Side-chain substitutions in a minibinder against TnpB

The target is TnpB, an IS66 family insertion sequence element accessory protein from Lactobacillaceae.

Target sequence: MNSDTEKDLKQLLAYTSYQKIYVITGKTDLRKGIDGLATFVKEEFDLDPFNNALFLFCGTKMDRFKALVWESDGFLLFYKRLENGRLLWPRKDSAAKLITQTQLKRFLQGFPLSPSVQPATIGAWY

Starting binder sequence: MIEVKFKPYDSFETDDVLDKLKDLIVKFLKENGLSIKNPEEFAKDNSSMIIRRLPNGKYRLLLYFNYDGKRWIFEVKDGELKLIEVE

Co-folded model of the target and the binder:
């Protein structure tokens, strides 16, 4: 993963108003389109897909992801397939994990999500 | 010149579309006299796609490919493929 992925996603995000970034852990059926992913977020995680949030989903092979964001007049769907690499996507739980923009950038560069995001949920590590 | 058909909801296979578009783009470039010395290397790394659903129920796509140290940007709208930029 390199700066081109960050550049492409940054262009998408420059045209959207968002306050929160969620990484949806576990495997997601990426055959789902815009409406399927929005429904998935609402039904599985009780999160509002229209509430100025960016949602990231990973396929079963860890070599591709989608990002879904509501813009004022519709959803935008970003799709990225890595030809020569994989993401270190959290796979053990099906959860919506809130992350920062810095964490997103590092994660897309191939680093795991920062442990500092998880210490507040130490009881859940069990 | 190039027609790309999308199903409107949940039958949309993004991987299949991206793969078809890569092949169509290489063919498009050859037919328009744009030299690609090694077409098999086109879009080998870090391809991405942005999909926007338009109010009329159709889709607009922006496609980002890397080749020969450059980023190639294409648009697909209303069944038409256009080369927007090479940077």
């Amino acid at each position: 993963m390199n700066s081109d992925t960050e550049k492409d996603l940054k262009q998408l995000l420059a045209y959207t108003s968002y306050q929160k970034i969620y990484v949806i852990t576990g495997k997601t059926d990426l055959r789902k389109g815009i409406d399927g992913l929005a429904t998935f977020v609402k039904e599985e995680f009780d999160l509002d897909p229209f509430n100025n949030a960016l949602f990231l989903f990973c396929g079963t092979k860890m070599d591709r992801f989608k990002a879904l964001v509501w813009e004022s007049d519709g959803f935008l769907l970003f799709y990225k397939r890595l030809e020569n690499g994989r993401l270190l996507w959290p796979r053990k739980d099906s959860a919506a994990k809130l992350i920062t923009q810095t964490q997103l950038k590092r994660f897309l560069q191939g680093f795991p999500l920062s442990p500092s995001v998880q210490p507040a949920t130490i009881g859940a590590w069990y | 010149m190039i027609e790309v058909k999308f199903k409107p909801y949940d039958s949309f296979e993004t991987d299949d579309v991206l793969d078809k578009l890569k092949d169509l783009i290489v063919k498009f470039l050859k037919e328009n006299g744009l030299s690609i010395k090694n077409p098999e290397e086109f879009a080998k790394d870090n391809s991405s796609m942005i999909i926007r659903r338009l109010p009329n129920g159709k889709y607009r796509l922006l496609l980002y490919f890397n080749y020969d140290g450059k980023r190639w940007i294409f648009e697909v709208k209303d069944g038409e493929l256009k080369l927007i930029e090479v940077e």

All structures and outcomes here come from computation, and none has been measured.

1. The first variant changes F to H at position 12 and S to F at position 48. Binder F12 grazes target R31, while S48 hydrogen-bonds to target D8 and lies against F78 and K80. The variant's affinity is estimated to be close to that of the starting binder, which remains the parent sequence. F48 loses the hydrogen bond but adds contact with target Q11, perhaps an even exchange.

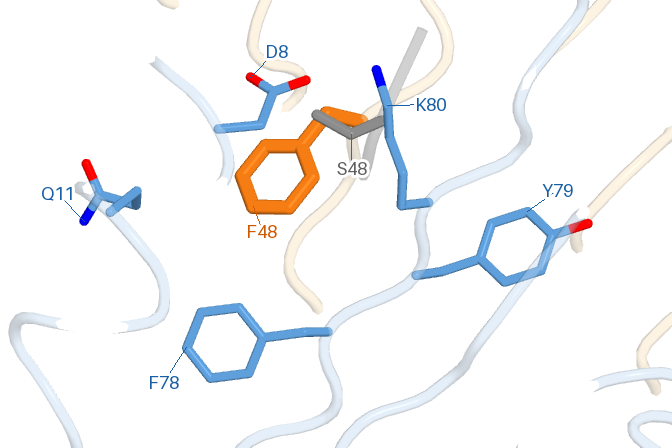
S to F at position 48 near target D8, Q11, F78 and K80, with the old side chain gray, the new one orange and target residues blue. Dashes in these pictures mark polar contacts in a single prediction; the description keeps to bonds found in a majority of the models.

2. N to D at position 46 alters a loop residue that skims target K80 through E83. With it in place, the target is predicted to be engaged better, and the variant becomes the parent sequence. D46 rests against target L82 and hydrogen-bonds to the backbone of E83. A carboxylate is a good acceptor for a backbone NH, which probably explains the gain.

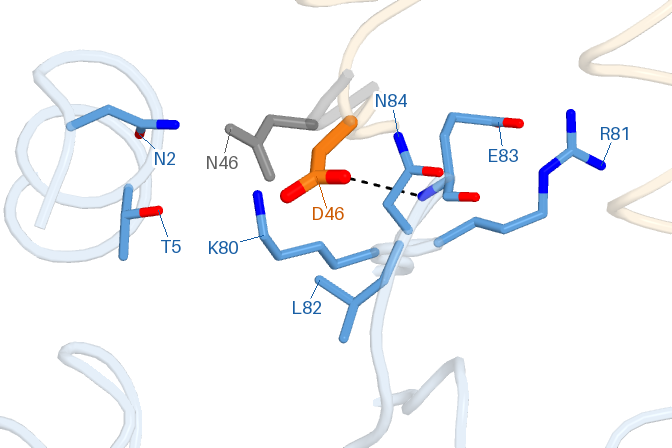
N to D at position 46 beside target K80, R81, L82 and E83.

3. M to L at position 49 accompanies I to L at position 51. These first-strand residues pair through their backbones with target Y79 and L77, respectively. This binder is a far weaker predicted hit, and the parent sequence stays. No reliable pose emerges. Leucine favors strands less than isoleucine does and is less flexible than methionine, so either substitution could be responsible.

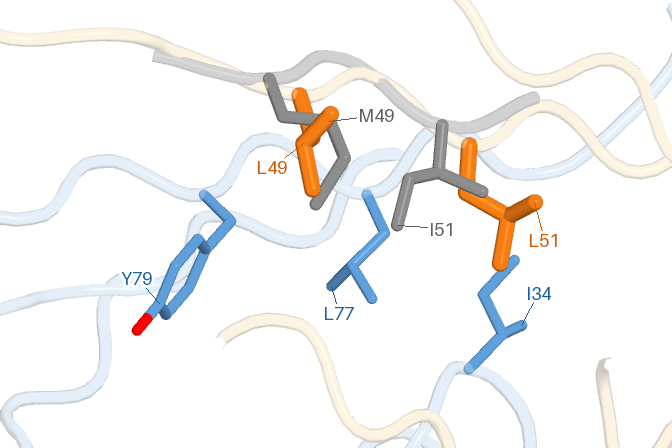
M to L at position 49 and I to L at position 51, with target I34, L77 and Y79.

4. T to D at position 14 is paired with Y to F at position 64. Binder T14 lies against target K66 and Y79, and Y64 brushes Q11. Once these are introduced, the modelled interaction strengthens, giving a new parent sequence. D14 only grazes target R64, but F64 settles against D8 and Q11, and binder D10 reaches target G33 and I34. Either closer packing or a repositioned loop could account for the gain.

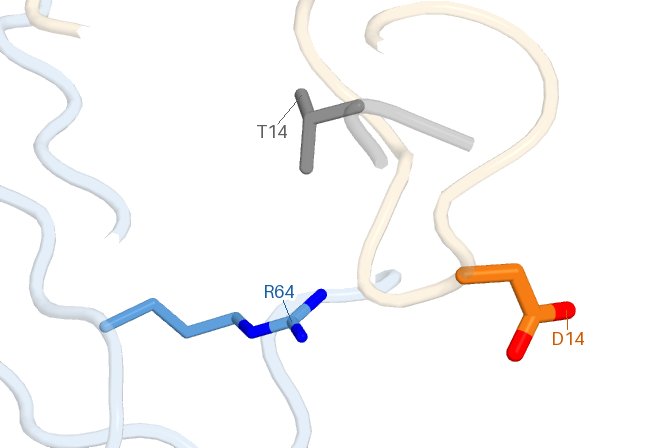
T to D at position 14 near target R64, with the old binder laid onto the new pose.

5. The substitutions are D to E at position 14 and K to L at position 22. Binder D14 grazes target R64, and K22 forms a salt bridge with E83 close to the like-charged R81. Affinity is estimated to be lower than that of the parent sequence, which is kept. Neither new residue holds a contact, and binder D10 leaves target G33 and I34. Losing the salt bridge or this loop contact may be the cost.

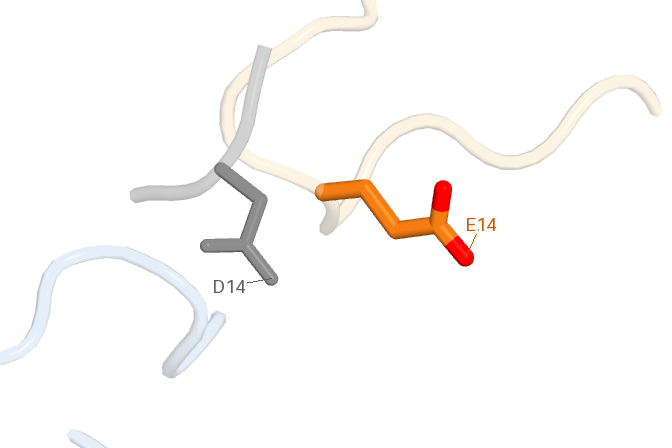
D to E at position 14, with the old binder laid onto the new pose and no target residue near enough to draw.

6. This variant combines L to R at position 54, N to E at position 66 and R to T at position 71. Binder L54 has no lasting contact, N66 hydrogen-bonds to target D4, and R71 meets K7 and Q11 and forms a salt bridge with D8. The target is predicted to be engaged less well, so the parent sequence stands. R54 finds no partner, E66 sits beside target D4, and T71 retains only K7. Charge repulsion and the lost bridge are plausible causes.

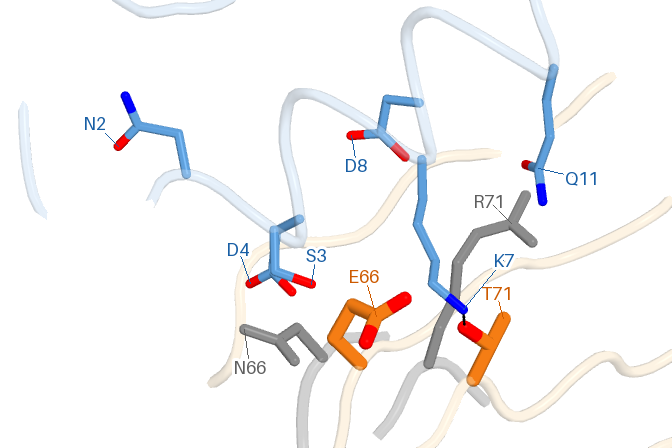
N to E at position 66 and R to T at position 71, near target D4, K7, D8 and Q11.

7. K to D at position 27 and K to N at position 44 join L to R at position 54. Of the old residues, only K44 reaches the target, brushing E83 and N84. This binder is a stronger predicted hit and becomes the parent sequence. R54 now forms a salt bridge with target D73. Binder Y9 and S11 hydrogen-bond to the backbone of target I34 and G33, replacing the contacts of binder D10. Both features may help, though R54 made no such bridge in variant 6 and cannot take sole credit.

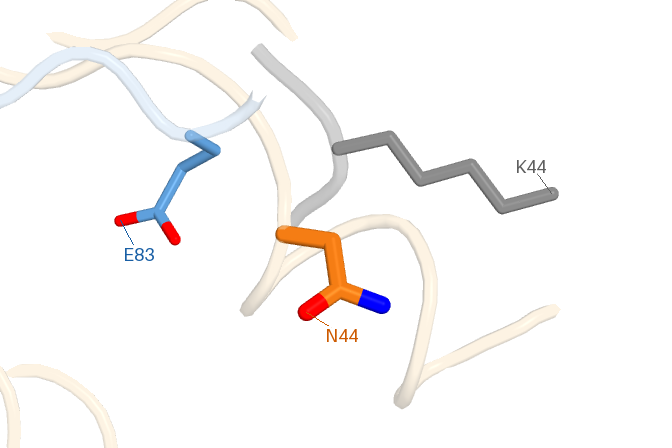
K to N at position 44 beside target E83.

8. M to L at position 49 and I to L at position 51 are tried on the new parent sequence, where these residues still pair with target Y79 and L77. The modelled interaction weakens sharply, and the pair is dropped. Both backbone pairings survive, but the pose shifts and binder Y9 and S11 lose their bonds to target I34 and G33. The strand's side chains may help position the rest of the binder.

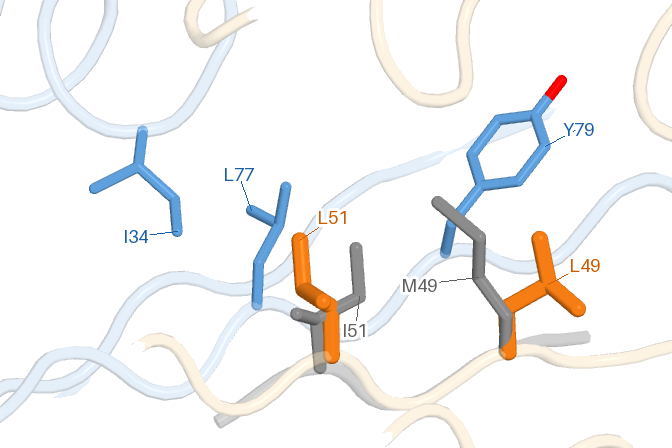
M to L at position 49 and I to L at position 51, near target I34, L77 and Y79.

9. D to V at position 14 comes with P to I at position 55 and N to E at position 66. Binder D14 has no stable contact, P55 rests on target D73, and N66 grazes D4. Estimated affinity is far below that of the parent sequence, which is retained. V14 packs against target K66 and Y79, and I55 against W70 and D73, while E66 touches nothing. These gains apparently cannot offset the renewed loss of the bonds from binder Y9 and S11.

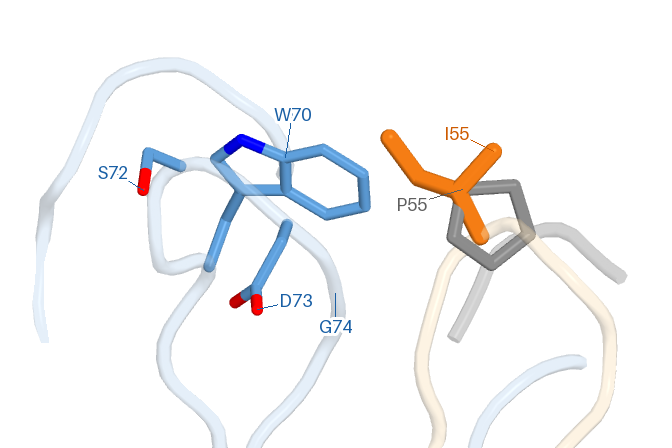
P to I at position 55 beside target W70, S72, D73 and G74.

10. The substitutions are S to D at position 11, V to L at position 17 and I to L at position 50. Binder S11 contacts target K32 and G33, V17 lies against Y79, and I50 covers L76 and F78. The target is predicted to be engaged far less well, and none is kept. D11 and L17 lose contact, L50 retains only target F78, and binder Y9 and F12 lose their backbone bonds. Poorer hydrophobic fit and a displaced loop may both contribute.

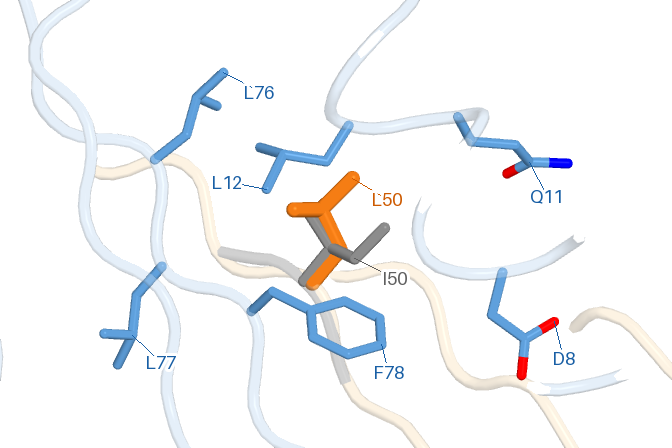
I to L at position 50 near target L12, L76 and F78.

11. F to L at position 6 and D to S at position 45 accompany M to L at position 49. Binder F6 has no lasting target contact, D45 brushes E83, and M49 pairs with and packs against Y79. This binder is a far weaker predicted hit, leaving the parent sequence unchanged. The local contacts persist, yet the pose shifts and binder Y9 and S11 release target I34 and G33. The resemblance to variant 8 casts suspicion on L49 without isolating it.

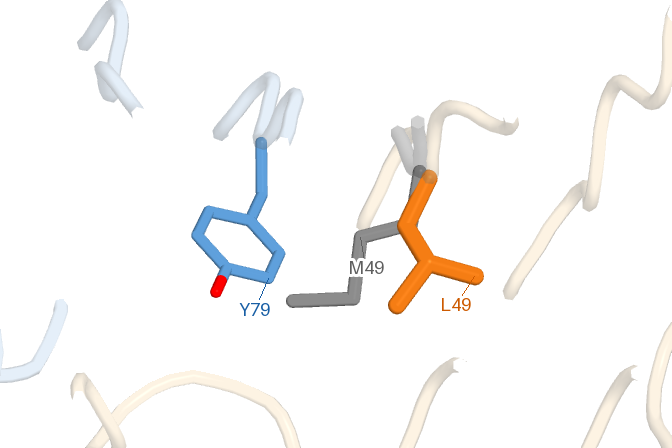
M to L at position 49 beside target Y79.

12. A to T at position 43 is combined with M to L at position 49 and P to I at position 55. Binder A43 skims target R81 and E83, M49 contacts Y79, and P55 contacts D73. The modelled interaction weakens greatly, and the parent sequence stays. I55 again reaches target W70, but T43 makes no contact and L49 keeps only its backbone bond to Y79. Binder Y9 and S11 also lose their bonds, which probably adds to the cost.

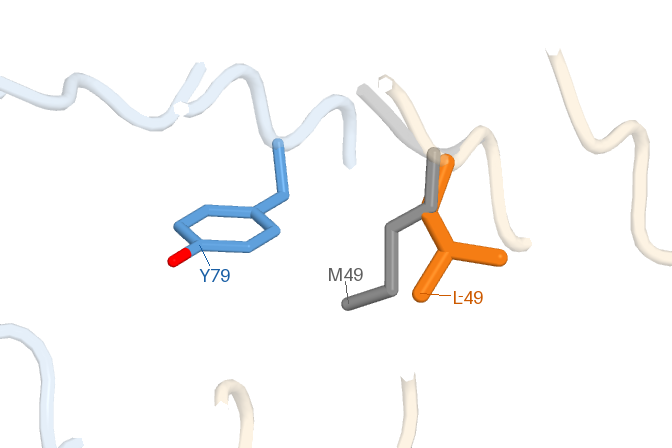
M to L at position 49 against target Y79.

13. This variant has F to E at position 12, E to D at position 13 and S to E at position 47. Binder F12 and E13 hydrogen-bond to target R31, and S47 pairs with the backbone of R81. Affinity is estimated to be far lower, so the parent sequence is kept. E47 gains a salt bridge to target R81 but approaches the like-charged E83. The binder loop loses its bonds to target R31, G33 and I34, so repulsion and loop release are both candidate causes.

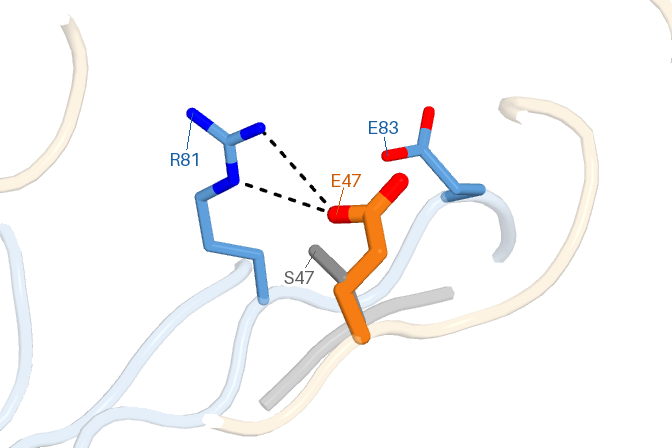
S to E at position 47 between target R81 and E83.

14. F to Q at position 12 comes with S to E at position 47 and E to H at position 87. Binder F12 and S47 pair with target R31 and R81, while E87 has no stable contact. The target is predicted to be engaged much less well, and the variant is set aside. Q12 detaches, E47 meets the same mixed charges, and binder D16 loses its salt bridge to target R64. Histidine was tolerated at position 12 in variant 1, but before that residue paired with R31, so F12 may matter more now.

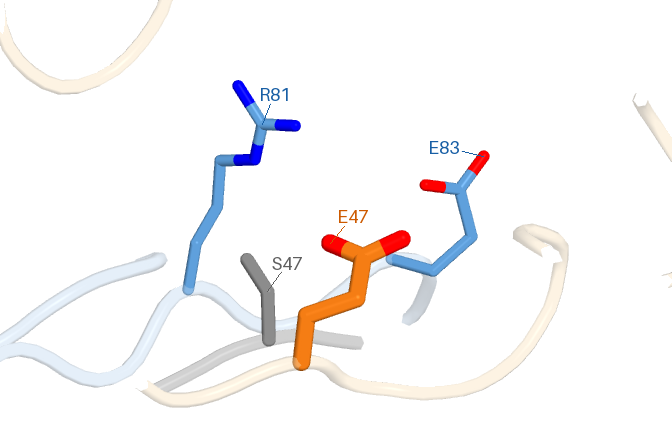
S to E at position 47 near target R81 and E83.

15. N to S at position 38 changes a loop residue with no lasting target contact. This binder is a far weaker predicted hit, and the parent sequence stands. S38 makes no contact either, so local contacts do not explain the result. Binder Y9 and S11 nevertheless lose their bonds, suggesting that their modelled placement is fragile.

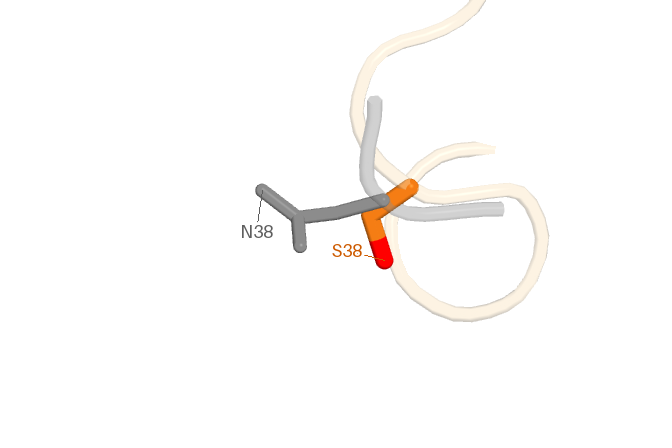
N to S at position 38, with the old binder laid onto the new pose and no target residue within drawing range.

16. S to P at position 11 joins D to E at position 46 and N to L at position 66. Binder S11 contacts target K32 and G33, D46 holds L82 and E83, and N66 grazes D4. The modelled interaction weakens sharply, and none is carried forward. The pose is too uncertain to assign contacts. Proline constrains the loop and glutamate lengthens a well-placed acceptor, but their effects cannot be separated.

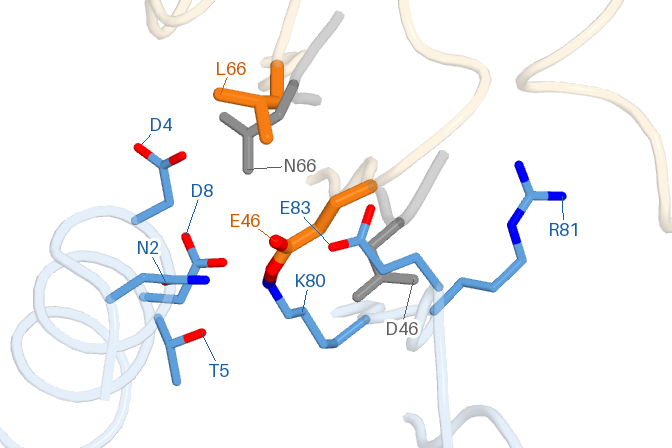
D to E at position 46 and N to L at position 66, with target D4, D8, K80, R81 and E83.

The best design is variant 7, which also carries the substitutions of variants 2 and 4. It is predicted to bind far better than the starting binder, with a confidently modelled interface.

Final binder sequence: MIEVKFKPYDSFEDDDVLDKLKDLIVDFLKENGLSIKNPEEFANDDSSMIIRRRPNGKYRLLLFFNYDGKRWIFEVKDGELKLIEVE

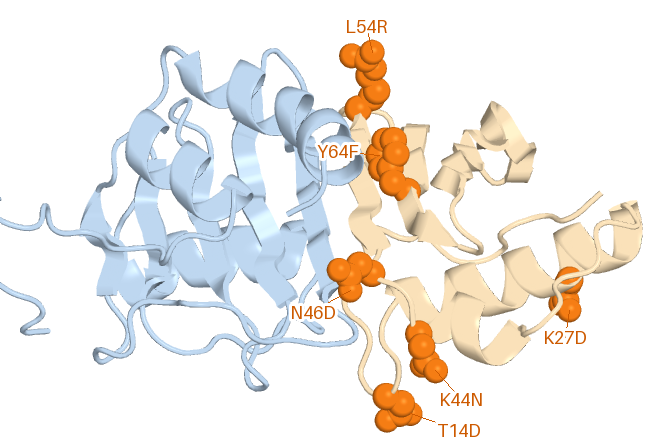
The final complex, with the target pale blue, the binder pale orange and the side chains that differ from the start as orange spheres.

The predictions favor a binder strand, positions 47 to 53, paired with target F75 to R81. They favor keeping hydrophobic M49, I50 and I51 there, with binder V17 and L18 also covering target Y79. A short acidic side chain at position 46, the only gain traced to a single substitution, suits the backbone of target E83.

Around this strand, the favored design matches charges. Binder D16 and D19 face target R81, with D16 also reaching R64. Binder arginines 52 to 54 meet target E71, D73 and D35, and binder R71 meets target D8, against which binder F64 packs. The loop from binder Y9 to E13 follows the backbone of target R31 to I34, and its release accompanies most of the large predicted losses.

The predictions disfavor serine at position 38 and, on evidence from combined substitutions only, leucine at positions 49 to 51, glutamate at 47 or 66, isoleucine at 55, and replacement of S11 or F12 once that loop is seated.